Designing a minibinder against Mycoplasmopsis RimP

The target is a Mycoplasmopsis protein containing the N-terminal domain of the ribosome maturation factor RimP. Its binding site spans an exposed strand edge, a neighbouring helix and nearby loops.

Target sequence: MDYKKMLSDKFGDLILSAKQTNTFGKTLEVVVDFTDLKKVEEISKEISEFLDSQDWFSDEYFLEVLSKGEDIEISIQNISNYIGKDLKIFFAKSFEGNESIIAKLLDTNEEEIKVQWNKKGNIRKISLKKDAIQKIEKYIKF

Starting binder, 88 residues: SKERLEAFMKVLRDEARRIIKEAGAKDVSVEVKPRGDSVIVFVAARFKNKEGRVAANRRVLEEFKKIAKEYDIDPRFRIYFASAPENQ

Backbone model:
Amino acid sequence: MDYKKMLSDKFGDLILSAKQTNTFGKTLEVVVDFTDLKKVEEISKEISEFLDSQDWFSDEYFLEVLSKGEDIEISIQNISNYIGKDLKIFFAKSFEGNESIIAKLLDTNEEEIKVQWNKKGNIRKISLKKDAIQKIEKYIKF
Amino acid sequence: SKERLEAFMKVLRDEARRIIKEAGAKDVSVEVKPRGDSVIVFVAARFKNKEGRVAANRRVLEEFKKIAKEYDIDPRFRIYFASAPENQ
Repeated sequence: MDYKKMLSDKFGDLILSAKQTNTFGKTLEVVVDFTDLKKVEEISKEISEFLDSQDWFSDEYFLEVLSKGEDIEISIQNISNYIGKDLKIFFAKSFEGNESIIAKLLDTNEEEIKVQWNKKGNIRKISLKKDAIQKIEKYIKF
Repeated sequence: SKERLEAFMKVLRDEARRIIKEAGAKDVSVEVKPRGDSVIVFVAARFKNKEGRVAANRRVLEEFKKIAKEYDIDPRFRIYFASAPENQ
């Protein structure tokens, strides 16, 4: 079932993604194009009313509506889409005394990513093994 | 009964708010409305990270199931979670 298409037919471009997950059992996870919690809350109520009218949305479904800021974790398998972007990289074991670093993605292959890391003004281009990385997030500048 | 449903709704709201606040979330809002013989619950909050959000919301669901059993209410109630990141 194409959940994004069904929700976008009603709510338009506000729906950035929609997928079934098992986070809370059968869960519909929807990401919306808002950063403000009050707007996310408002649209979640509209989405809930629409879903309550849908035969396929059974009592066993849970709904999670997230702001676009919540969708920041990047699958390492999809990381090539982020070449040129700043990332926050979390290590399984501390890397040069850091649990995480902020670095620009330069390149990737099956085993490694190459990043540009500004270590206190010292610009370094380093390769990091994918198996040494715990998770990767989009770096959202505020 | 109507009285049992109203007591159930109050306990759900109070427990969900407590759990979400204990997780360190901000701007917490919990609404509970009647829906037939059960309820609809809206939980909205700002969380610091995904891990905290998932753990807190799972704990809310676990507690809701326990309370529903205590009140003899159908555990298939509707819950809607709305989340945004904590502003830094």

All structures and outcomes here are model predictions, and experiments might show otherwise.

The binder's third strand pairs with the target backbone at Leu63, Val65 and Ser67. Its other strands face the target helix carrying Glu41, Lys45 and Asp52, while its second helix covers target Phe24. Mutations are always in the binder, and each mutant is built on and compared with the current lead, initially the starting design.

Problem. What follows from changing isoleucine 40 to leucine, arginine 58 to tyrosine and arginine 78 to lysine?

Solution. The mutant ranks about the same, so the lead stays. On the third strand, Lys78 keeps the salt bridge to target Asp52 but not Asp59. Helical Tyr58 still rests on target Phe24, without hydrogen bonding to Thr23, and Leu40 makes no lasting contact. The shorter positive side chain appears adequate at 78.

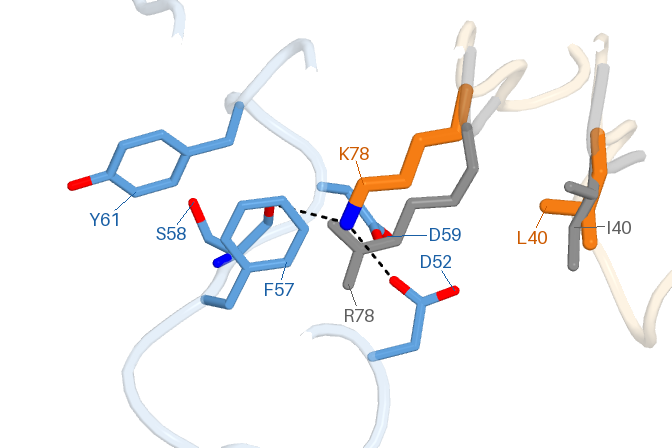
Arginine 78 to lysine and isoleucine 40 to leucine near target Asp52 and Asp59, with old side chains gray, new ones orange and target residues blue. These views use one predicted model apiece and draw its polar contacts as dashes; the text counts only contacts that most of the models share.

Problem. How does the binder fare with arginine 53 to histidine, asparagine 57 to glutamine and arginine 78 to leucine?

Solution. It ranks far worse. Leu78 cannot form salt bridges with target Asp52 and Asp59. On the second helix, His53 gives up those to target Glu64 and Glu70, and Gln57 only grazes Phe24. Lost charge pairing is a plausible cause, though no mutation is isolated.

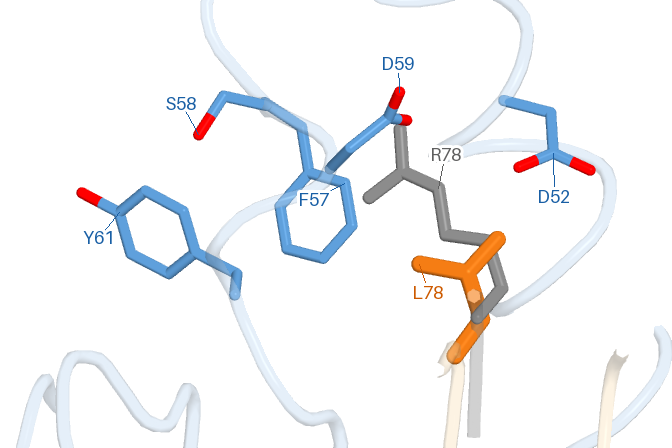
Arginine 78 to leucine beside target Asp52, Phe57 and Asp59.

Problem. What about phenylalanine 42 to asparagine, phenylalanine 77 to valine and arginine 78 to isoleucine?

Solution. The predicted loss is large, and the binder shifts position. Ile78 has no stable target contact, and second-strand Asn42 hardly reaches target Lys45, which the phenylalanine packed against. Loop residue 77 holds no contact in either form. Removing the charge at 78 again looks costly, but lost packing may contribute.

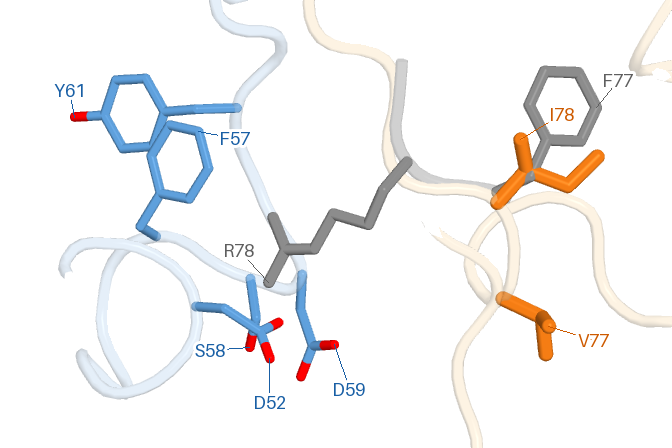
Arginine 78 to isoleucine and phenylalanine 77 to valine near target Asp52, Phe57 and Asp59.

Problem. Where do serine 29 to arginine and arginine 53 to phenylalanine leave the design?

Solution. It is inferior by the score. First-strand Arg29 forms a salt bridge with target Glu41 but approaches the like-charged Lys45. Phe53 lies against target Phe24, Glu64 and Leu66 and loses the arginine's salt bridges. Either repulsion or a ring against an acidic group could be responsible.

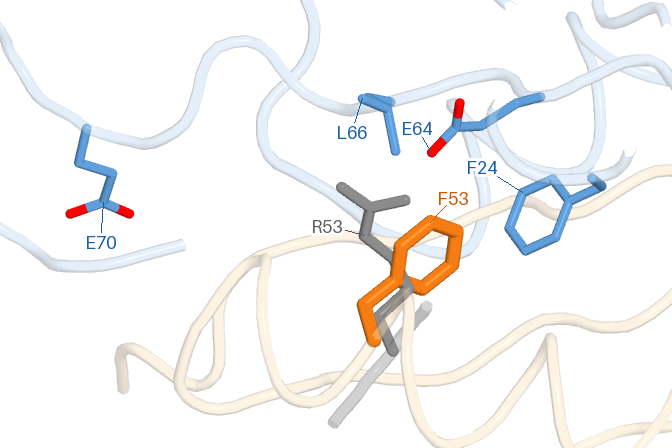
Arginine 53 to phenylalanine among target Phe24, Glu64, Leu66 and Glu70.

Problem. What is the effect of glutamate 31 to aspartate, arginine 78 to lysine and phenylalanine 81 to tyrosine?

Solution. The ranking hardly moves, and the lead stands. These mutations conserve the chemistry: first-strand Asp31 still pairs with target Lys45, and Lys78 with target Asp52. Tyr81 preserves the strand pairing and also touches target Phe24.

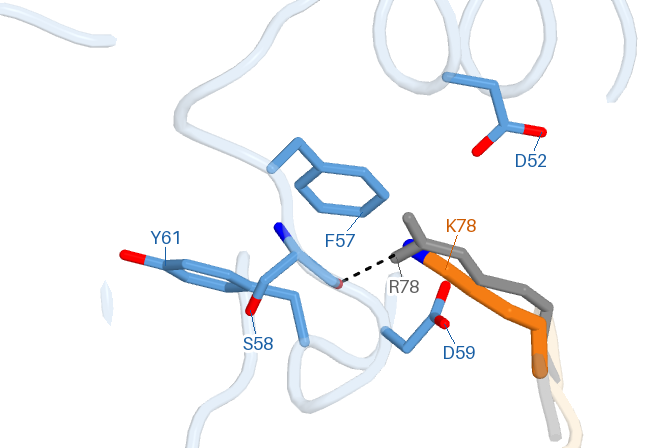
Arginine 78 to lysine beside target Asp52, Ser58 and Asp59.

Problem. What happens with arginine 53 to glutamate and tyrosine 80 to aspartate?

Solution. The pair is predicted to improve binding, and this mutant becomes the current lead. Glu53 trades salt bridges for packing on target Phe142, despite lying near the like-charged Glu64. Binder Lys50 now pairs with target Glu29 and lies against Leu66 and Phe142, which may compensate. Third-strand Asp80 hydrogen bonds to target Ser48 rather than Asp52. Neither mutation can be credited alone.

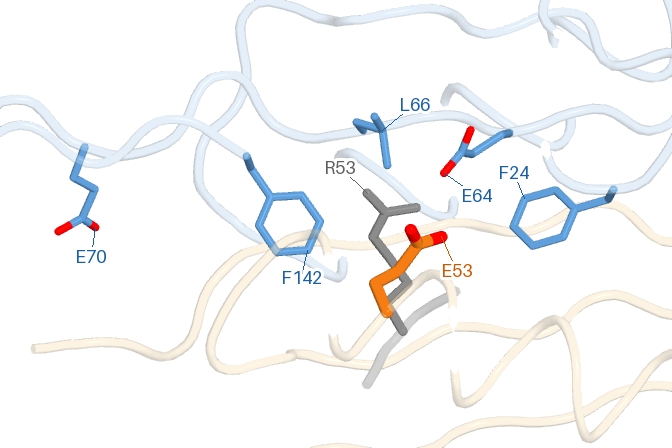
Arginine 53 to glutamate near target Glu64, Glu70 and Phe142.

Problem. How do arginine 35 to lysine, asparagine 49 to phenylalanine and serine 83 to asparagine compare?

Solution. Together they rank worse. First-strand Lys35 keeps target Asp52 but loses Asp59, and Phe49, in a loop, finds no steady partner. Asn83 retains its strand pairing but moves from target Phe142 to Leu66. Binder Lys50 loses its contacts with target Glu29, Leu66 and Phe142, suggesting that this patch is disturbed.

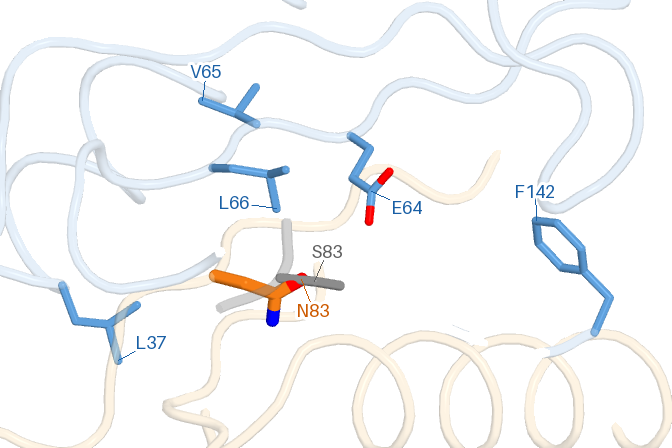
Serine 83 to asparagine near target Val65, Leu66 and Phe142.

Problem. What comes of isoleucine 40 to methionine, leucine 61 to histidine and phenylalanine 77 to aspartate?

Solution. The result is a predicted loss. Met40 and Asp77 only brush the target, and helical His61 meets target Phe24 and Phe62 as leucine did, while binder Phe81 loses touch with Phe24. The contacts explain little, although a polar ring may suit this hydrophobic patch less well.

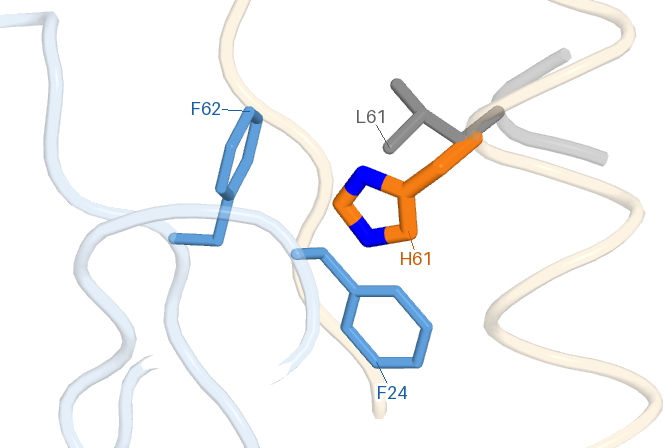
Leucine 61 to histidine against target Phe24 and Phe62.

Problem. What do glutamate 53 to tyrosine and alanine 82 to arginine do?

Solution. They are predicted to impair binding greatly. Tyr53 leaves target Phe142 for Phe24, Glu64 and Leu66. Third-strand Arg82 reaches target Glu41 and Ser44 but brings positive charge near Lys45. Binder Ser29 and Phe42 lose contacts with that same helix, so the long arginine may be crowding its neighbours.

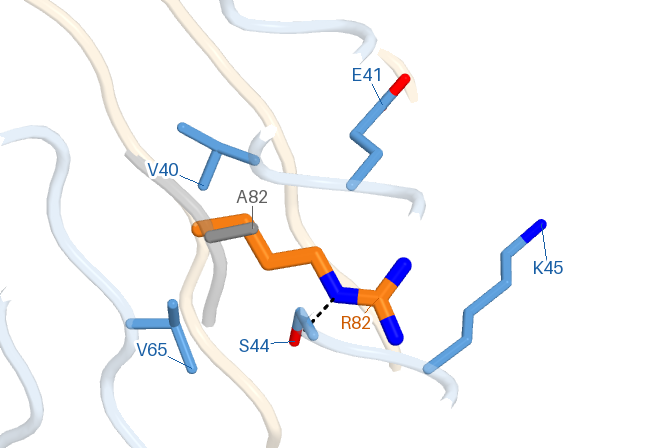
Alanine 82 to arginine beside target Glu41, Ser44 and Lys45.

Problem. How does the design respond to phenylalanine 42 to histidine, alanine 82 to leucine and alanine 84 to methionine?

Solution. It ranks worse. His42 still packs against target Lys45. On the third strand, Leu82 contacts target Val40, Glu41 and Ser44, and Met84 extends beyond Leu37 to Thr35 and Ser67. The added contact does not pay, perhaps because there is little room at 82.

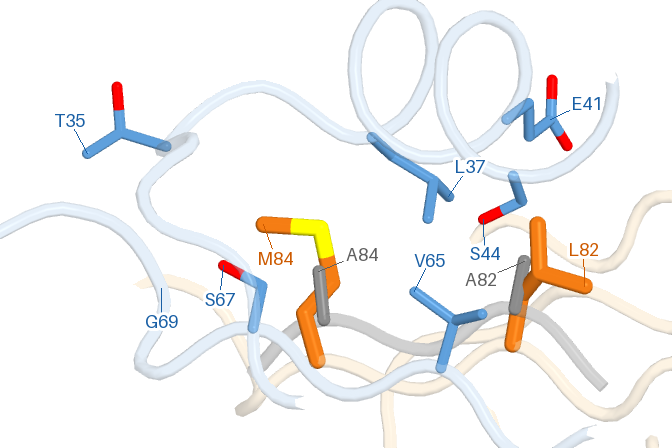
Alanine 84 to methionine and alanine 82 to leucine near target Leu37, Glu41, Ser44 and Ser67.

Problem. What results from phenylalanine 42 to threonine, arginine 58 to histidine and aspartate 80 to tryptophan?

Solution. This mutant is inferior by the score. Thr42 scarcely meets target Lys45, and Trp80 covers target Lys45, Ser48 and Leu63 without the hydrogen bond to Ser48. His58 keeps the arginine's contacts, so the other mutations seem likelier causes.

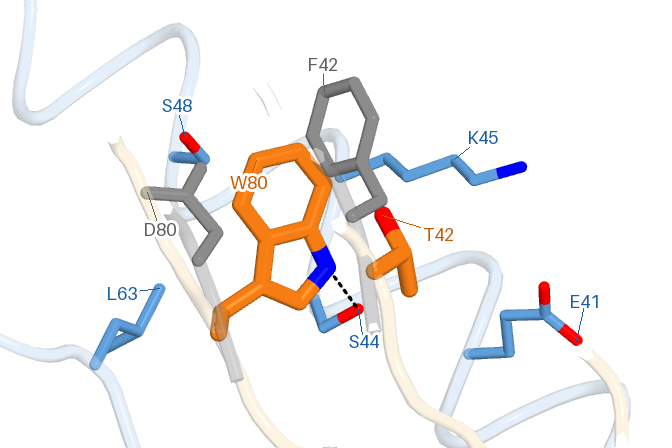
Aspartate 80 to tryptophan and phenylalanine 42 to threonine near target Lys45, Ser48 and Leu63.

Problem. Do serine 83 to glycine and alanine 84 to valine alter the ranking?

Solution. Not appreciably, and the lead is retained. Gly83 loses contact with target Phe142 but still pairs with Val65 and Ser67, since those hydrogen bonds need only the backbone. Val84 adds packing on target Val40 and Ser67 with no evident benefit.

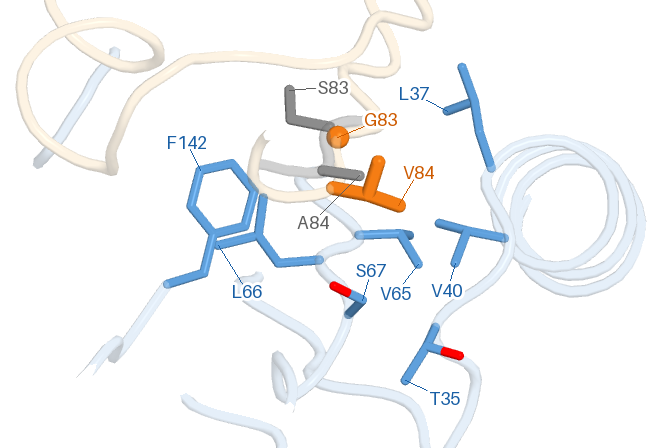
Serine 83 to glycine and alanine 84 to valine near target Leu37, Val65 and Ser67.

Problem. What about arginine 58 to leucine with serine 83 to alanine?

Solution. The mutant ranks level with the lead and is not carried forward. Leu58 keeps the packing on target Phe24 without the hydrogen bond to Thr23, and Ala83 reproduces the serine's contacts. Both that bond and the serine hydroxyl appear dispensable.

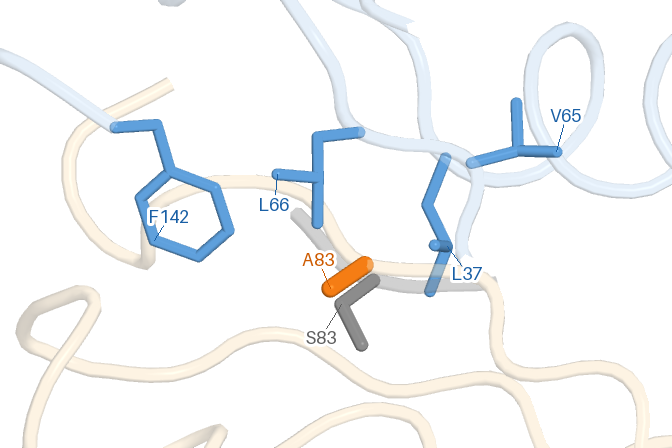
Serine 83 to alanine near target Val65, Leu66 and Phe142.

Problem. What follows from glutamate 31 to asparagine, alanine 44 to proline and alanine 45 to serine?

Solution. The design ranks far worse and cannot be placed reliably on the target. Previously, Glu31 paired with target Lys45 and Ala44 lay against target Glu41. Proline lacks a backbone amide hydrogen and may disrupt the second strand, but no dependable new contacts are available to check this.

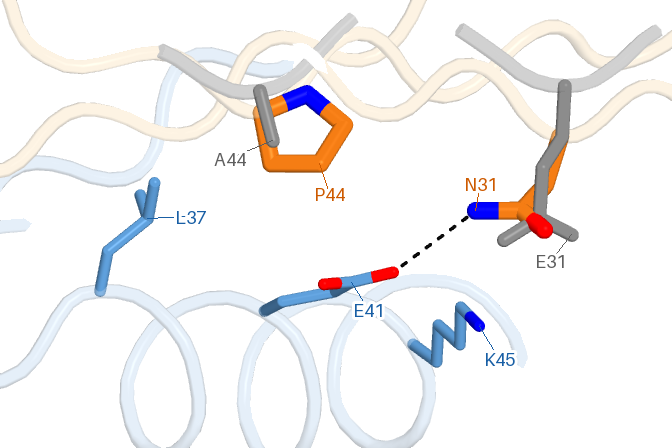
Glutamate 31 to asparagine and alanine 44 to proline, with target Leu37, Glu41 and Lys45.

Problem. How do lysine 50 to arginine, isoleucine 79 to valine and aspartate 80 to arginine fare?

Solution. They bring a predicted gain, and all three enter the current lead. Helical Arg50 keeps the salt bridges to target Glu29 and Glu64. Val79 stays on target Phe62, though its backbone bond to Leu63 goes. Arg80 retains the hydrogen bond to target Ser48, adding another to the Tyr61 backbone and a salt bridge to Asp52. That fit to an acidic patch is a likely explanation, although it is not tested alone.

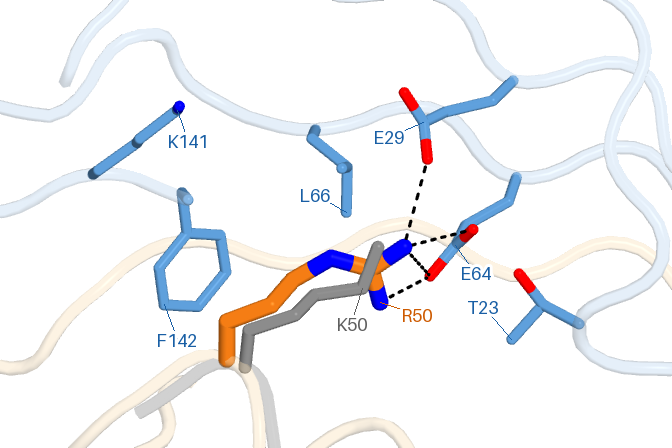
Lysine 50 to arginine among target Glu29, Glu64, Leu66 and Phe142.

Problem. What is the effect of serine 29 to asparagine and alanine 84 to valine?

Solution. Predicted binding is essentially unchanged, and the lead stays. Asn29 preserves the hydrogen bond to target Glu41. Val84 again reaches target Val40 and Ser67, while binder Arg46 loses its contacts with target Asp36 and Leu37, possibly offsetting the extra packing.

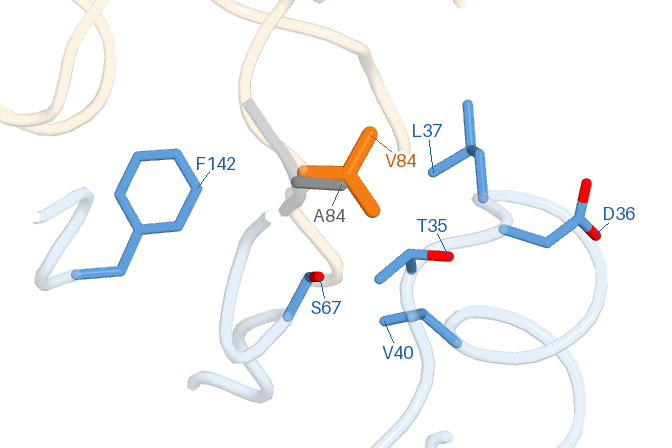
Alanine 84 to valine near target Asp36, Leu37, Val40 and Ser67.

Problem. What happens with glutamate 31 to glutamine, alanine 82 to histidine and alanine 84 to valine?

Solution. The mutant is far inferior by the score. Gln31 hydrogen bonds to target Lys45 in place of a salt bridge. His82 loses the packing on target Val40, and Val84 comes away from Leu37. Since valine is tolerated elsewhere, suspicion falls on bulk at 82 or the missing charge at 31.

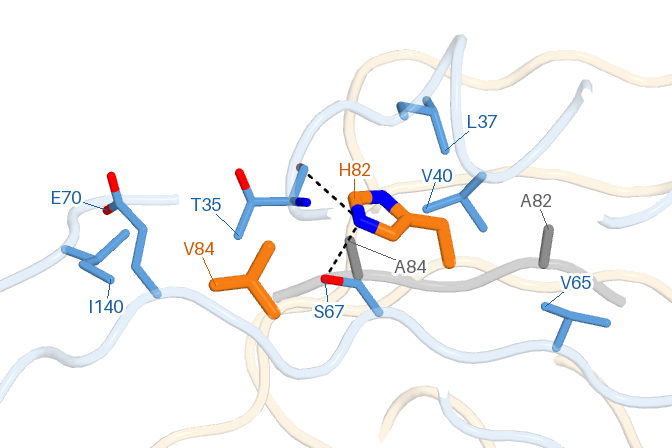
Alanine 82 to histidine and alanine 84 to valine near target Leu37, Val40 and Val65, with the old binder overlaid on the new pose.

Problem. Where do aspartate 27 to glutamate and serine 38 to arginine leave the binder?

Solution. It ranks about the same, so neither is kept. Loop residue 27 only skims target Leu37 in either form. Second-strand Arg38 gains a salt bridge to target Asp59 while binder Arg46 loses its own to Asp36, and these changes may cancel.

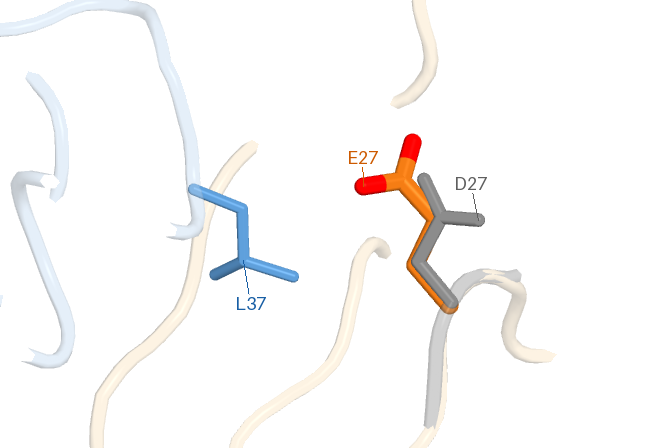
Aspartate 27 to glutamate beside target Leu37.

The best design overall ranks far better than the start and has a confidently predicted interface. It carries lysine 50 to arginine, arginine 53 to glutamate, isoleucine 79 to valine and tyrosine 80 to arginine, the last by way of aspartate.

Final binder: SKERLEAFMKVLRDEARRIIKEAGAKDVSVEVKPRGDSVIVFVAARFKNREGEVAANRRVLEEFKKIAKEYDIDPRFRVRFASAPENQ

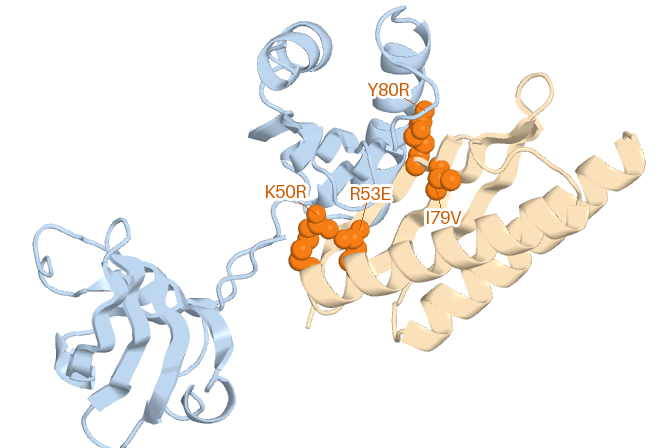
The final complex, with the target pale blue, the binder pale orange and side chains that differ from the start shown as orange spheres.

The predictions favor a binder whose residues 81 and 83 pair backbone to backbone with the target strand, with alanine at 82 and a small residue at 83. They favor positive side chains at binder positions 78 and 80 for the acidic patch around target Asp52, and at 50 for target Glu29 and Glu64. On the binder's side, Glu53 packing on target Phe142, an acid at 31 facing target Lys45, Phe42 over that lysine and Leu61 against target Phe24 and Phe62 complete the preferred surface. Positions 58 and 84 allow some variety.

The choices to avoid, each seen only alongside other mutations, are bulk at 82, a ring at 53, a hydrophobic residue at 78, a neutral one at 31, a smaller polar one at 42 and proline in the second strand.